Scientist: The target is a DUF3168 domain-containing protein from Bacillaceae, with this sequence: MKRTSLWSLQQALYERLMSDNLLNKKITGVFDEVIEGTPYPYVTIGEPTVLPFETKTSFGEEVAIVLHCWSQYPGKKEAFEILNLILGAITKSPLVITGGFSLLKTELEQMTVIIDIDDVTRHGIIRLKFYINN

The starting binder is: QWDDLSEDEEEFLDRILSIRLRTNDDGNLQLVITFEDEDDDDEEVVADFDDEDVALAVIAAAFGGAAYDFLLDLFRAAYDLYQQQRRRRHHHQ

Folding the sequences together gives this model.
Amino acid sequence: MKRTSLWSLQQALYERLMSDNLLNKKITGVFDEVIEGTPYPYVTIGEPTVLPFETKTSFGEEVAIVLHCWSQYPGKKEAFEILNLILGAITKSPLVITGGFSLLKTELEQMTVIIDIDDVTRHGIIRLKFYINN
Amino acid sequence: QWDDLSEDEEEFLDRILSIRLRTNDDGNLQLVITFEDEDDDDEEVVADFDDEDVALAVIAAAFGGAAYDFLLDLFRAAYDLYQQQRRRRHHHQ
């Protein structure tokens, strides 16, 4: 059975976000579960989507990961600033992935900032794609 | 840096719904910005890579440059393109 890079990538991503000084000056934390009363702004990591690909000589994976930020600054500036810091943290140097995987490429696919139904919370969304060879 | 944005630049940011990269049918990379603002007759502003300044900023930031200000630079370039497109349409109207 072919093995997946998903766990190794998620670990590398989480560690990179938690260790980036510029990002962490602007947010209260990076969470996978948000409890009531968590102070804004913060970042959450969404569930990944994996699509395998093969060449004649190798096996690899295309992994899409969505990250979220949550801001109550009036307007979209803080949310976009945090999305920029997320991108910077992830791309400043190649992610170090364990388990024998090689990161081939990182792509920015999309950024979005929407205003929640409460008209106060800005929800920033960044979609990244990672190409990983086994 | 982000605190240095003008009131007009912040209003521009507030109208942006999404920013995405896509490949057109010719294989060229495009930057697509989608707006919520009904005052803009177009739903999208598209910069293709014949616009070298935007293309280089997007590529450098996405693929391994020091990217901490890339999005800010991108927004300012997009703002300039948006203003140029509005001037062209106004001039031809």
């Amino acid at each position: 059975m072919k093995r997946t890079s998903l766990w190794s990538l998620q670990q590398a991503l989480y560690e990179r976000l938690m260790s980036d000084n510029l990002l962490n000056k602007k947010i209260t934390g990076v969470f996978d579960e948000v409890i009531e009363g968590t102070p804004y702004p913060y970042v959450t990591i969404g569930e990944p989507t994996v699509l395998p690909f093969e060449t004649k000589t190798s096996f690899g994976e295309e992994v899409a990961i969505v990250l979220h930020c949550w801001s109550q600054y009036p307007g979209k500036k803080e949310a976009f600033e945090i999305l920029n810091l997320i991108l910077g943290a992830i791309t400043k140097s190649p992610l170090v992935i364990t388990g024998g995987f090689s990161l081939l490429k990182t792509e920015l696919e999309q950024m979005t900032v929407i205003i929640d139904i409460d008209d106060v919370t800005r929800h920033g969304i960044i979609r990244l794609k990672f190409y990983i060879n086994n | 840096q982000w605190d240095d944005l003008s009131e007009d630049e912040e209003e521009f940011l507030d109208r942006i719904l999404s920013i995405r990269l896509r490949t057109n049918d010719d294989g060229n990379l495009q930057l697509v910005i989608t707006f919520e603002d009904e005052d803009d007759d177009d739903e999208e502003v598209v910069a293709d890579f014949d616009d070298e300044d935007v293309a280089l900023a997007v590529i450098a930031a996405a693929f391994g440059g020091a990217a901490y200000d890339f999005l800010l630079d991108l927004f300012r370039a997009a703002y300039d393109l948006y203003q140029q497109q509005r001037r062209r349409r106004h001039h031809h109207q």

Colleague: Every structure and binding effect here is a computer prediction, not a measurement.

Scientist: In the first round, what happens with glutamine in place of the binder's Leu13 and valine in place of Ile19?

Colleague: Predicted affinity falls steeply, and no reliable complex emerges. In the starting binder, helix residue Leu13 rests against the target's Lys77 and Phe80, while strand residue Ile19 pairs backbones with the target's Met111. Polar glutamine may suit that greasy contact poorly, but this round cannot separate the substitutions.

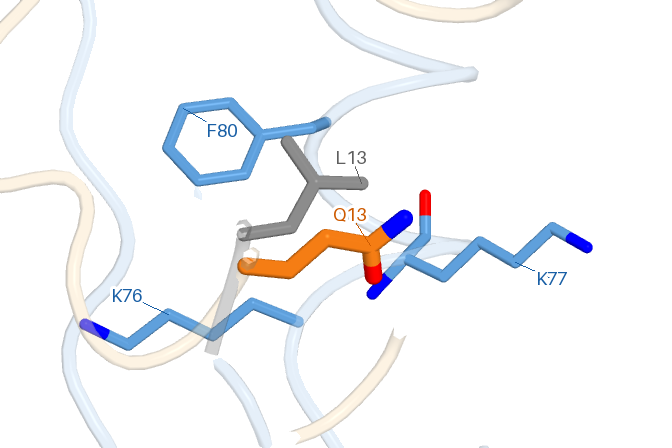
Glutamine in place of Leu13 near the target's Lys76, Lys77 and Phe80, with the old side chain gray, the new one orange and target residues blue. Each close-up shows one of several predicted models, with close polar atoms joined by dashes; a bond that most other predictions lack is treated as absent in the text.

Scientist: What about asparagine in place of Ser18, with alanine in place of Leu21?

Colleague: That pair is expected to help. On the binder's first strand, Ser18 lay against the target's Thr112; asparagine instead touches and hydrogen-bonds to the target's Gln110, plausibly a good match of amides. Ala21 keeps the backbone bond to the target's Glu109 and packs there, giving up leucine's contact with Leu108. Neither earns the credit alone, and both enter the running best.

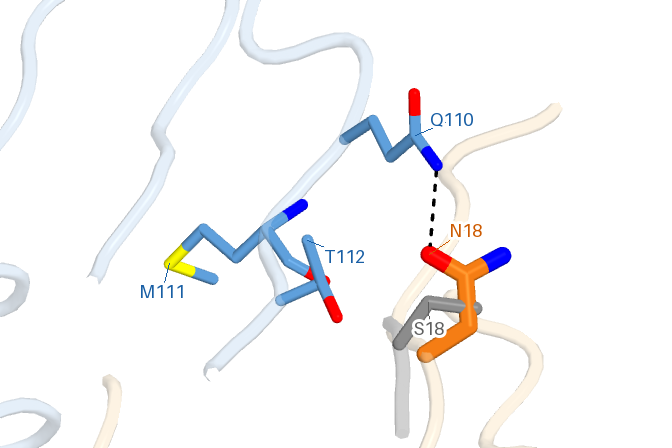
Asparagine in place of Ser18, with the target's Gln110, Met111 and Thr112.

Scientist: And glutamine in place of Tyr68, plus glutamate in place of Asp80?

Colleague: Predicted affinity holds about level, so neither is kept. From a binder loop, Tyr68 hydrogen-bonds to the target's Asp20 and also touches Leu22, Leu85, Gly88 and Lys92. Glutamine retains only the backbone bond to the target's Asn84, and the contacts don't explain why that costs so little. Binder position 80 makes no lasting contact either way.

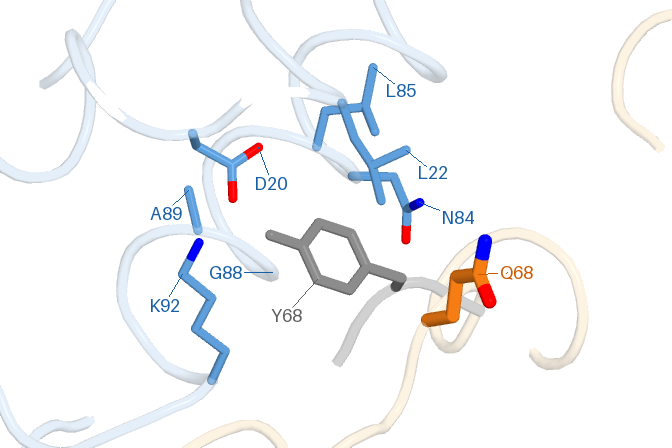
Glutamine in place of Tyr68, with target residues including Asp20, Leu22, Asn84 and Leu85.

Scientist: How does the binder fare with proline in place of Leu5 and phenylalanine in place of Ile16?

Colleague: It is expected to be a much weaker binder. Both loop positions keep their packing, on the target's Lys77 and Phe80 respectively, but position 16 loses its backbone bond to the target's Lys76. The binder shifts, and its Trp2 leaves the target's Phe80, Glu81 and Asn84. Either proline's rigidity or phenylalanine's bulk could be responsible.

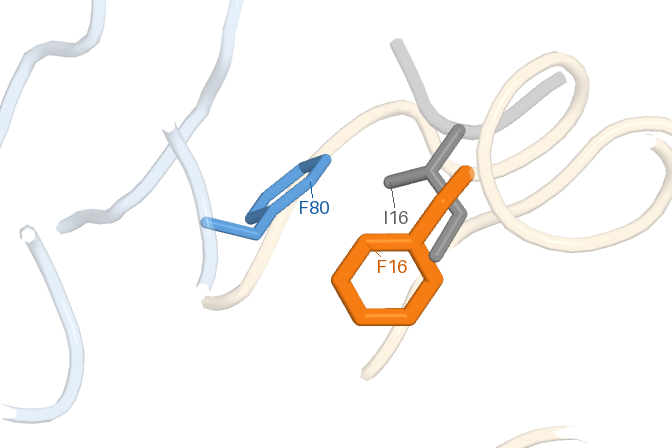
Phenylalanine in place of Ile16, beside the target's Phe80.

Scientist: What does arginine in place of Asp14 do?

Colleague: It is expected to hurt badly. Asp14, in the binder's first helix, hydrogen-bonds to the backbone of the target's Lys76. Arginine still makes a backbone bond with that residue, but the binder's Glu10 loses its bond to the target's Tyr73. A long, positive side chain probably sits poorly beside the target's Lys76 and Lys77.

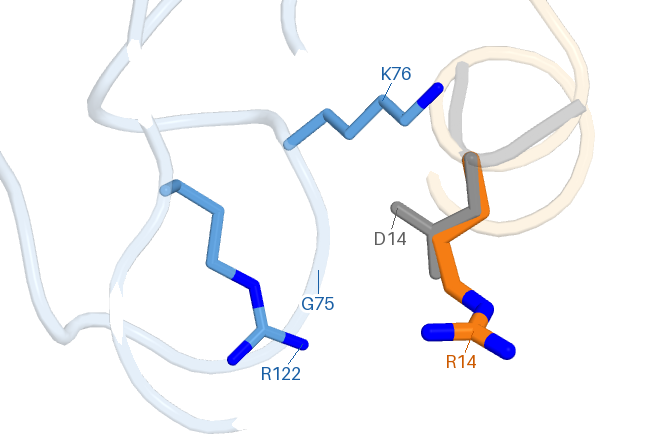
Arginine in place of Asp14, with the target's Gly75, Lys76 and Arg122.

Scientist: And isoleucine in place of Ala60?

Colleague: Predicted affinity barely moves. Neither side chain, in the binder's second helix, steadily touches the target, so the added bulk seems to have nothing to grip.

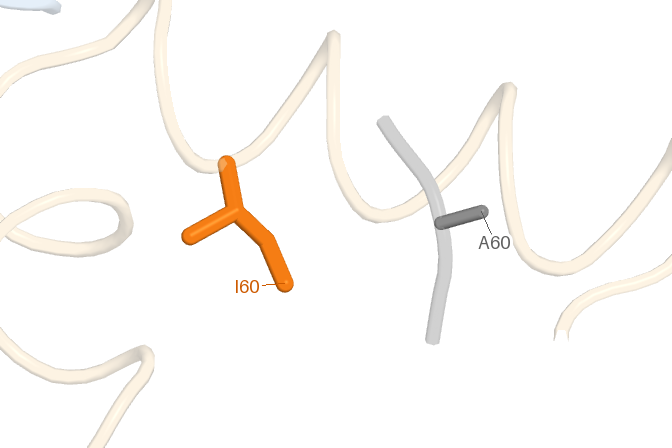
Isoleucine in place of Ala60, with the old binder laid onto the new pose.

Scientist: What about valine in place of Leu71?

Colleague: It is expected to make little difference, and leucine stays. From the binder's third helix, Leu71 packs against the target's Phe80, Asn84 and Met111. Valine loses Phe80 but keeps the other two and a backbone bond to Asn84, so a smaller branched hydrophobe apparently suffices.

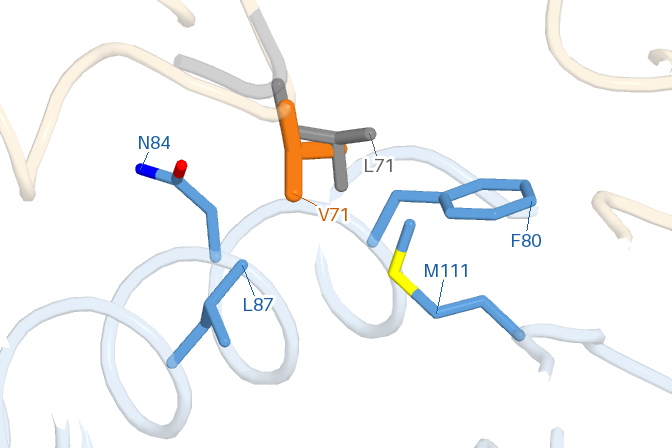
Valine in place of Leu71, with the target's Phe80, Asn84, Leu87 and Met111.

Scientist: Suppose we put aspartate in place of Leu31?

Colleague: Predicted affinity falls sharply, with no dependable placement of the binder. Leu31, on its second strand, only grazes the target's Leu108, so that contact hardly explains it. Perhaps a charge here disrupts the binder's own hydrophobic core.

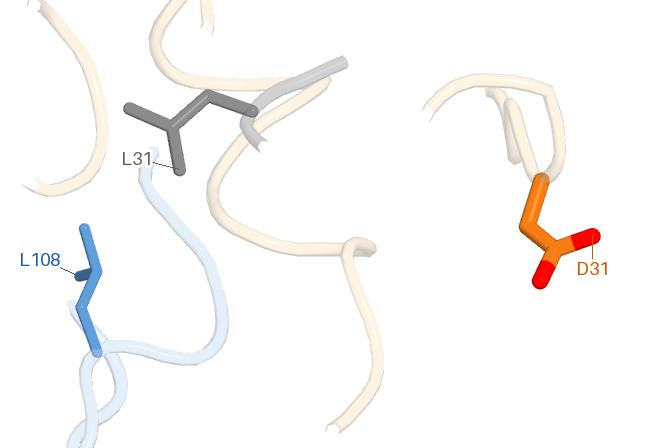
Aspartate in place of Leu31, laid onto the earlier pose near the target's Leu108.

Scientist: And isoleucine in place of Leu5?

Colleague: Predicted affinity is essentially unchanged, so it isn't adopted. Both lean on the target's Lys77, whose hydrocarbon stem presumably accepts either shape.

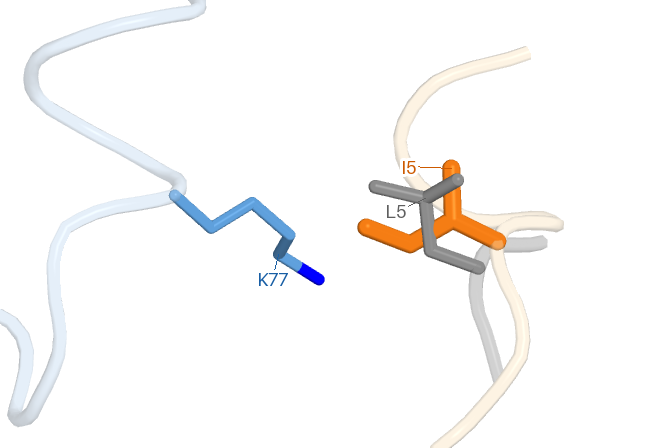
Isoleucine in place of Leu5, beside the target's Lys77.

Scientist: What comes of glycine in place of Val54?

Colleague: Predicted affinity rises, and it joins the running best. Valine in this binder loop had no steady contact, and glycine merely brushes the target's Thr106, Glu107 and Leu108. But the binder's Ala55 now meets the target's Lys105, and its Leu56 meets the target's Leu87 and Thr91. A small, flexible residue may let its neighbours settle closer.

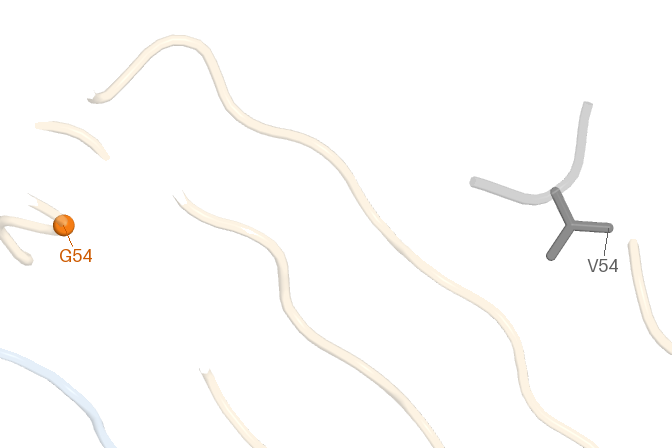
Glycine in place of Val54, with the old binder laid onto the new pose.

Scientist: With Gly54 present, what does isoleucine in place of Ala60 do?

Colleague: Again predicted affinity stays about the same. Alanine now skims the target's Thr91 and isoleucine packs against it, but the fuller contact brings no evident benefit. Alanine stays.

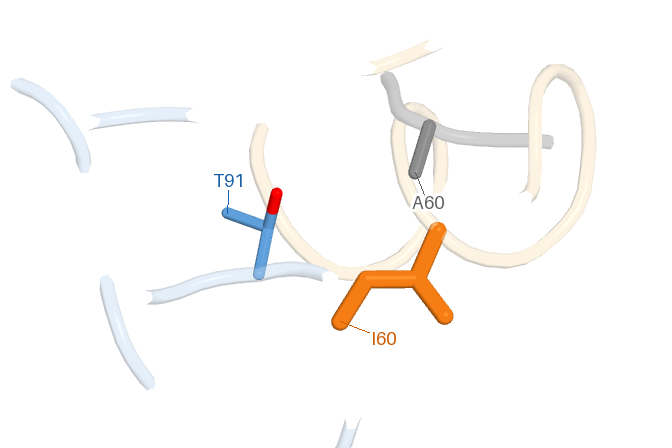
Isoleucine in place of Ala60, beside the target's Thr91.

Scientist: How about arginine in place of Trp2, with leucine in place of Phe75?

Colleague: The result is expected to be a weaker binder. Trp2, near the binder's tip, covered the target's Phe80, Glu81 and Asn84, while Phe75 in the third helix also met Phe80. Neither replacement holds a contact, and the binder shifts. Losing aromatic packing around Phe80 is a likely cause, though each substitution's share is unknown.

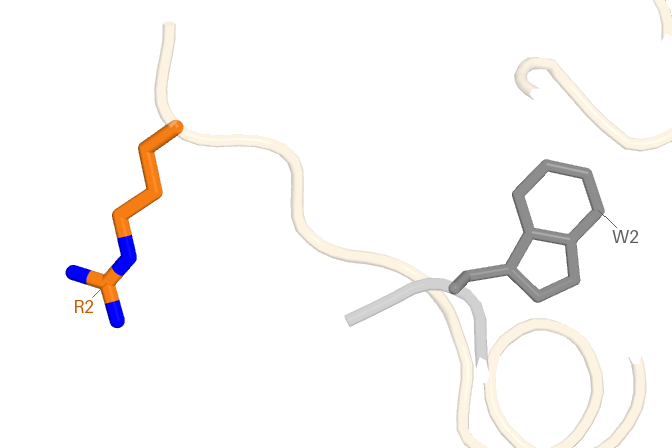
Arginine in place of Trp2, with the old binder laid onto the new pose.

Scientist: And glycine in place of Ala21, with methionine in place of Leu71?

Colleague: Together they are expected to hurt. Glycine keeps the backbone bond to the target's Glu109 but loses the packing there. Methionine holds none of leucine's contacts, and the binder moves. A looser strand or a poorly fitting unbranched side chain could each contribute.

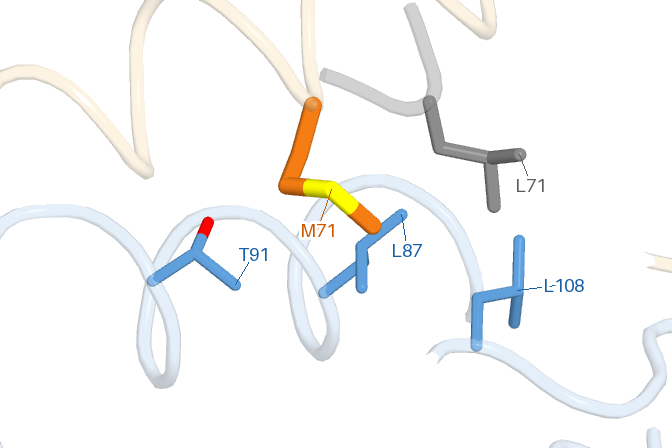
Methionine in place of Leu71, with the old binder laid onto the new pose and the target's Leu87, Thr91 and Leu108 drawn.

Scientist: What about glutamine in place of Leu71, alone?

Colleague: Predicted affinity falls. Glutamine still touches the target's Asn84 but loses the backbone bond to it, along with the packing on Phe80 and Met111. Since valine was tolerated, this spot seems to prefer a branched hydrophobe to a polar amide.

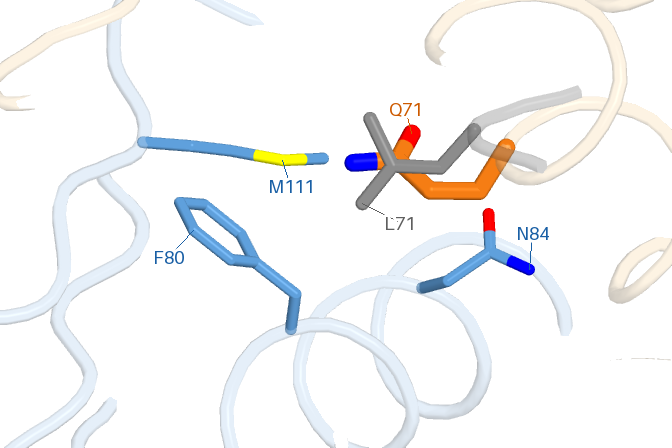
Glutamine in place of Leu71, with the target's Phe80, Asn84 and Met111.

Scientist: And histidine in place of Tyr68?

Colleague: That is expected to give a weaker binder. Histidine keeps none of tyrosine's contacts, and the binder shifts. Glutamine also shed the packing but kept the backbone bond to the target's Asn84, so holding this loop in position may matter more than having a ring.

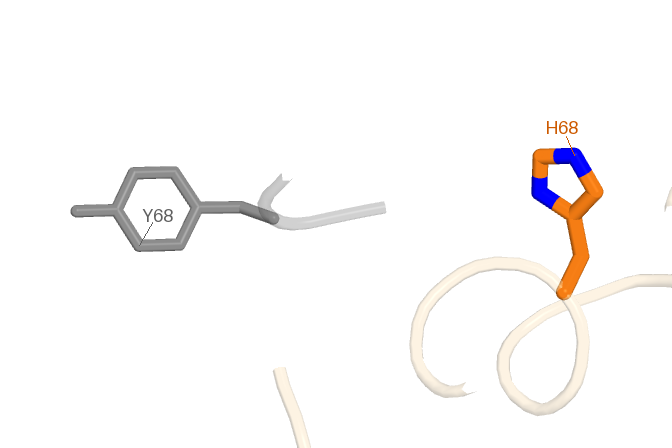
Histidine in place of Tyr68, with the old binder laid onto the new pose.

Scientist: What does valine in place of Ile19 do by itself?

Colleague: Predicted affinity hardly changes, and isoleucine stays. Both pair backbones with the target's Met111 and pack against it. That points to glutamine at binder position 13 as the likelier problem in the first round. The binder's Ala55 and Leu56 lose contacts here too, so such losses need not be costly.

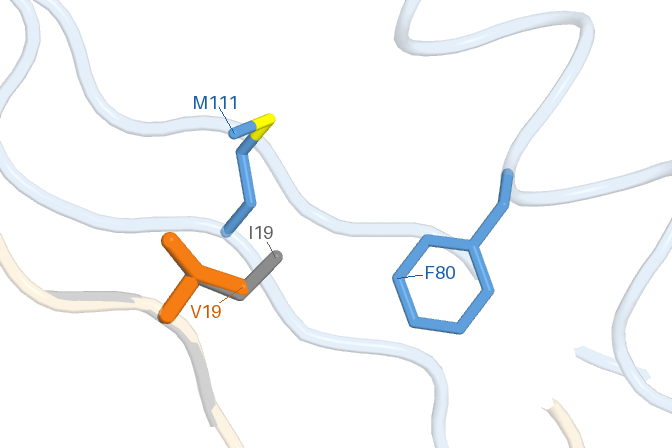
Valine in place of Ile19, with the target's Phe80 and Met111.

Scientist: And aspartate in place of Ala55?

Colleague: It is expected to help, and is carried into the running best. Both residues in this binder loop touch the target's Lys105. Opposite charges may attract, though no salt bridge appears. Elsewhere, the binder's Ala66 reaches the target's Lys92, and its Ala67 gains packing and a backbone bond with the target's Thr91.

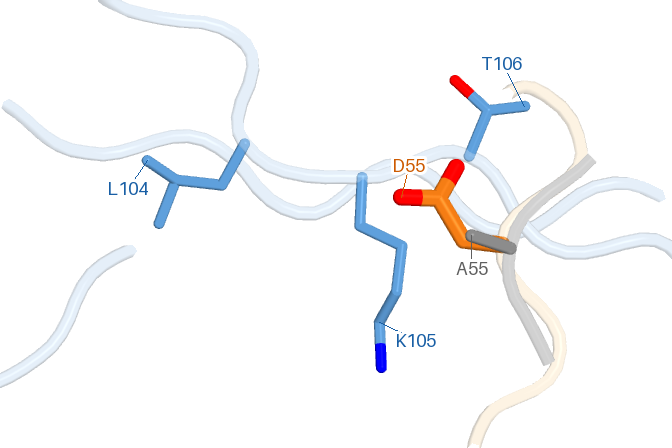
Aspartate in place of Ala55, with the target's Leu104, Lys105 and Thr106.

Scientist: What about valine in place of Thr23?

Colleague: Predicted affinity stays level, so it is not kept. This position on the binder's first strand has no steady target contact with or without the hydroxyl.

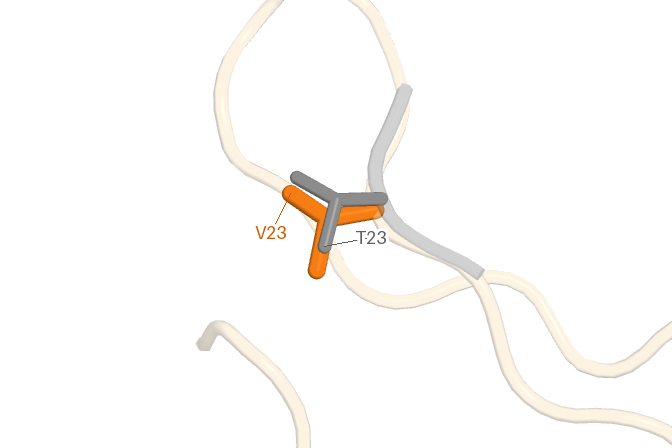
Close-up of valine in place of Thr23.

Scientist: And proline in place of Ala21?

Colleague: It is expected neither to help nor to hurt much, and alanine remains. Lacking an amide hydrogen, proline loses the backbone bond to the target's Glu109, but it packs on both Leu108 and Glu109, which may compensate.

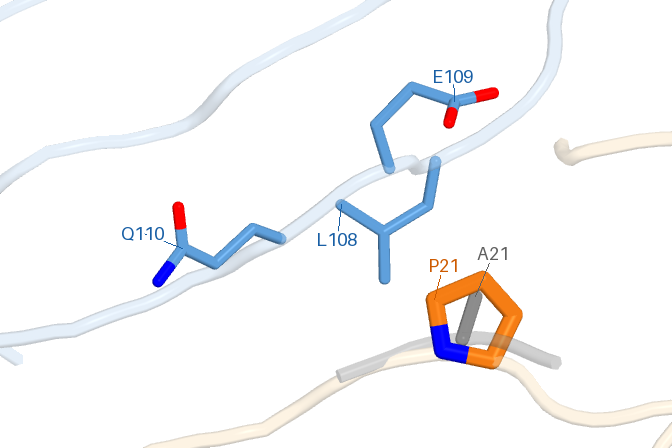
Proline in place of Ala21, with the target's Leu108, Glu109 and Gln110.

Scientist: Which design comes out best overall?

Colleague: The one carrying Asn18, Ala21, Gly54 and Asp55, which is expected to be a much stronger binder than the start: QWDDLSEDEEEFLDRILNIRARTNDDGNLQLVITFEDEDDDDEEVVADFDDEDGDLAVIAAAFGGAAYDFLLDLFRAAYDLYQQQRRRRHHHQ

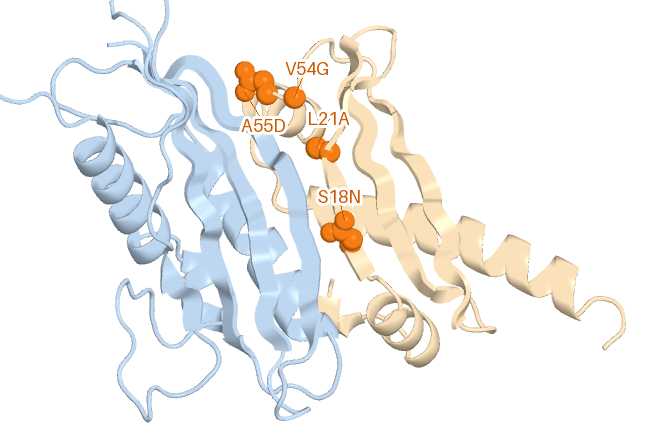
The final complex, with the target pale blue, the binder pale orange and side chains that differ from the start as orange spheres.

Scientist: So what does this target want from a binder?

Colleague: The predictions favor hydrophobic cover over the target's Lys77, Phe80 and Asn84, supplied by the binder's Trp2, Leu13, Ile16, Phe75 and a leucine or valine at 71. They favor short Asp14 by the target's Lys76, and a binder loop at 68 that stays bonded to the target's Asn84.

Along the target's Glu109 to Met111, they favor strand pairing, with isoleucine or valine at binder position 19 and Asn18 together with Ala21. Near the target's Lys105, they favor flexible Gly54 and acidic Asp55 in the binder, with Leu56 against the target's Leu87 and Thr91.

In the binder, they argue against arginine at 14, aspartate at 31, histidine at 68, glutamine at 71 and probably at 13, and removing the aromatics at 2 and 75 together.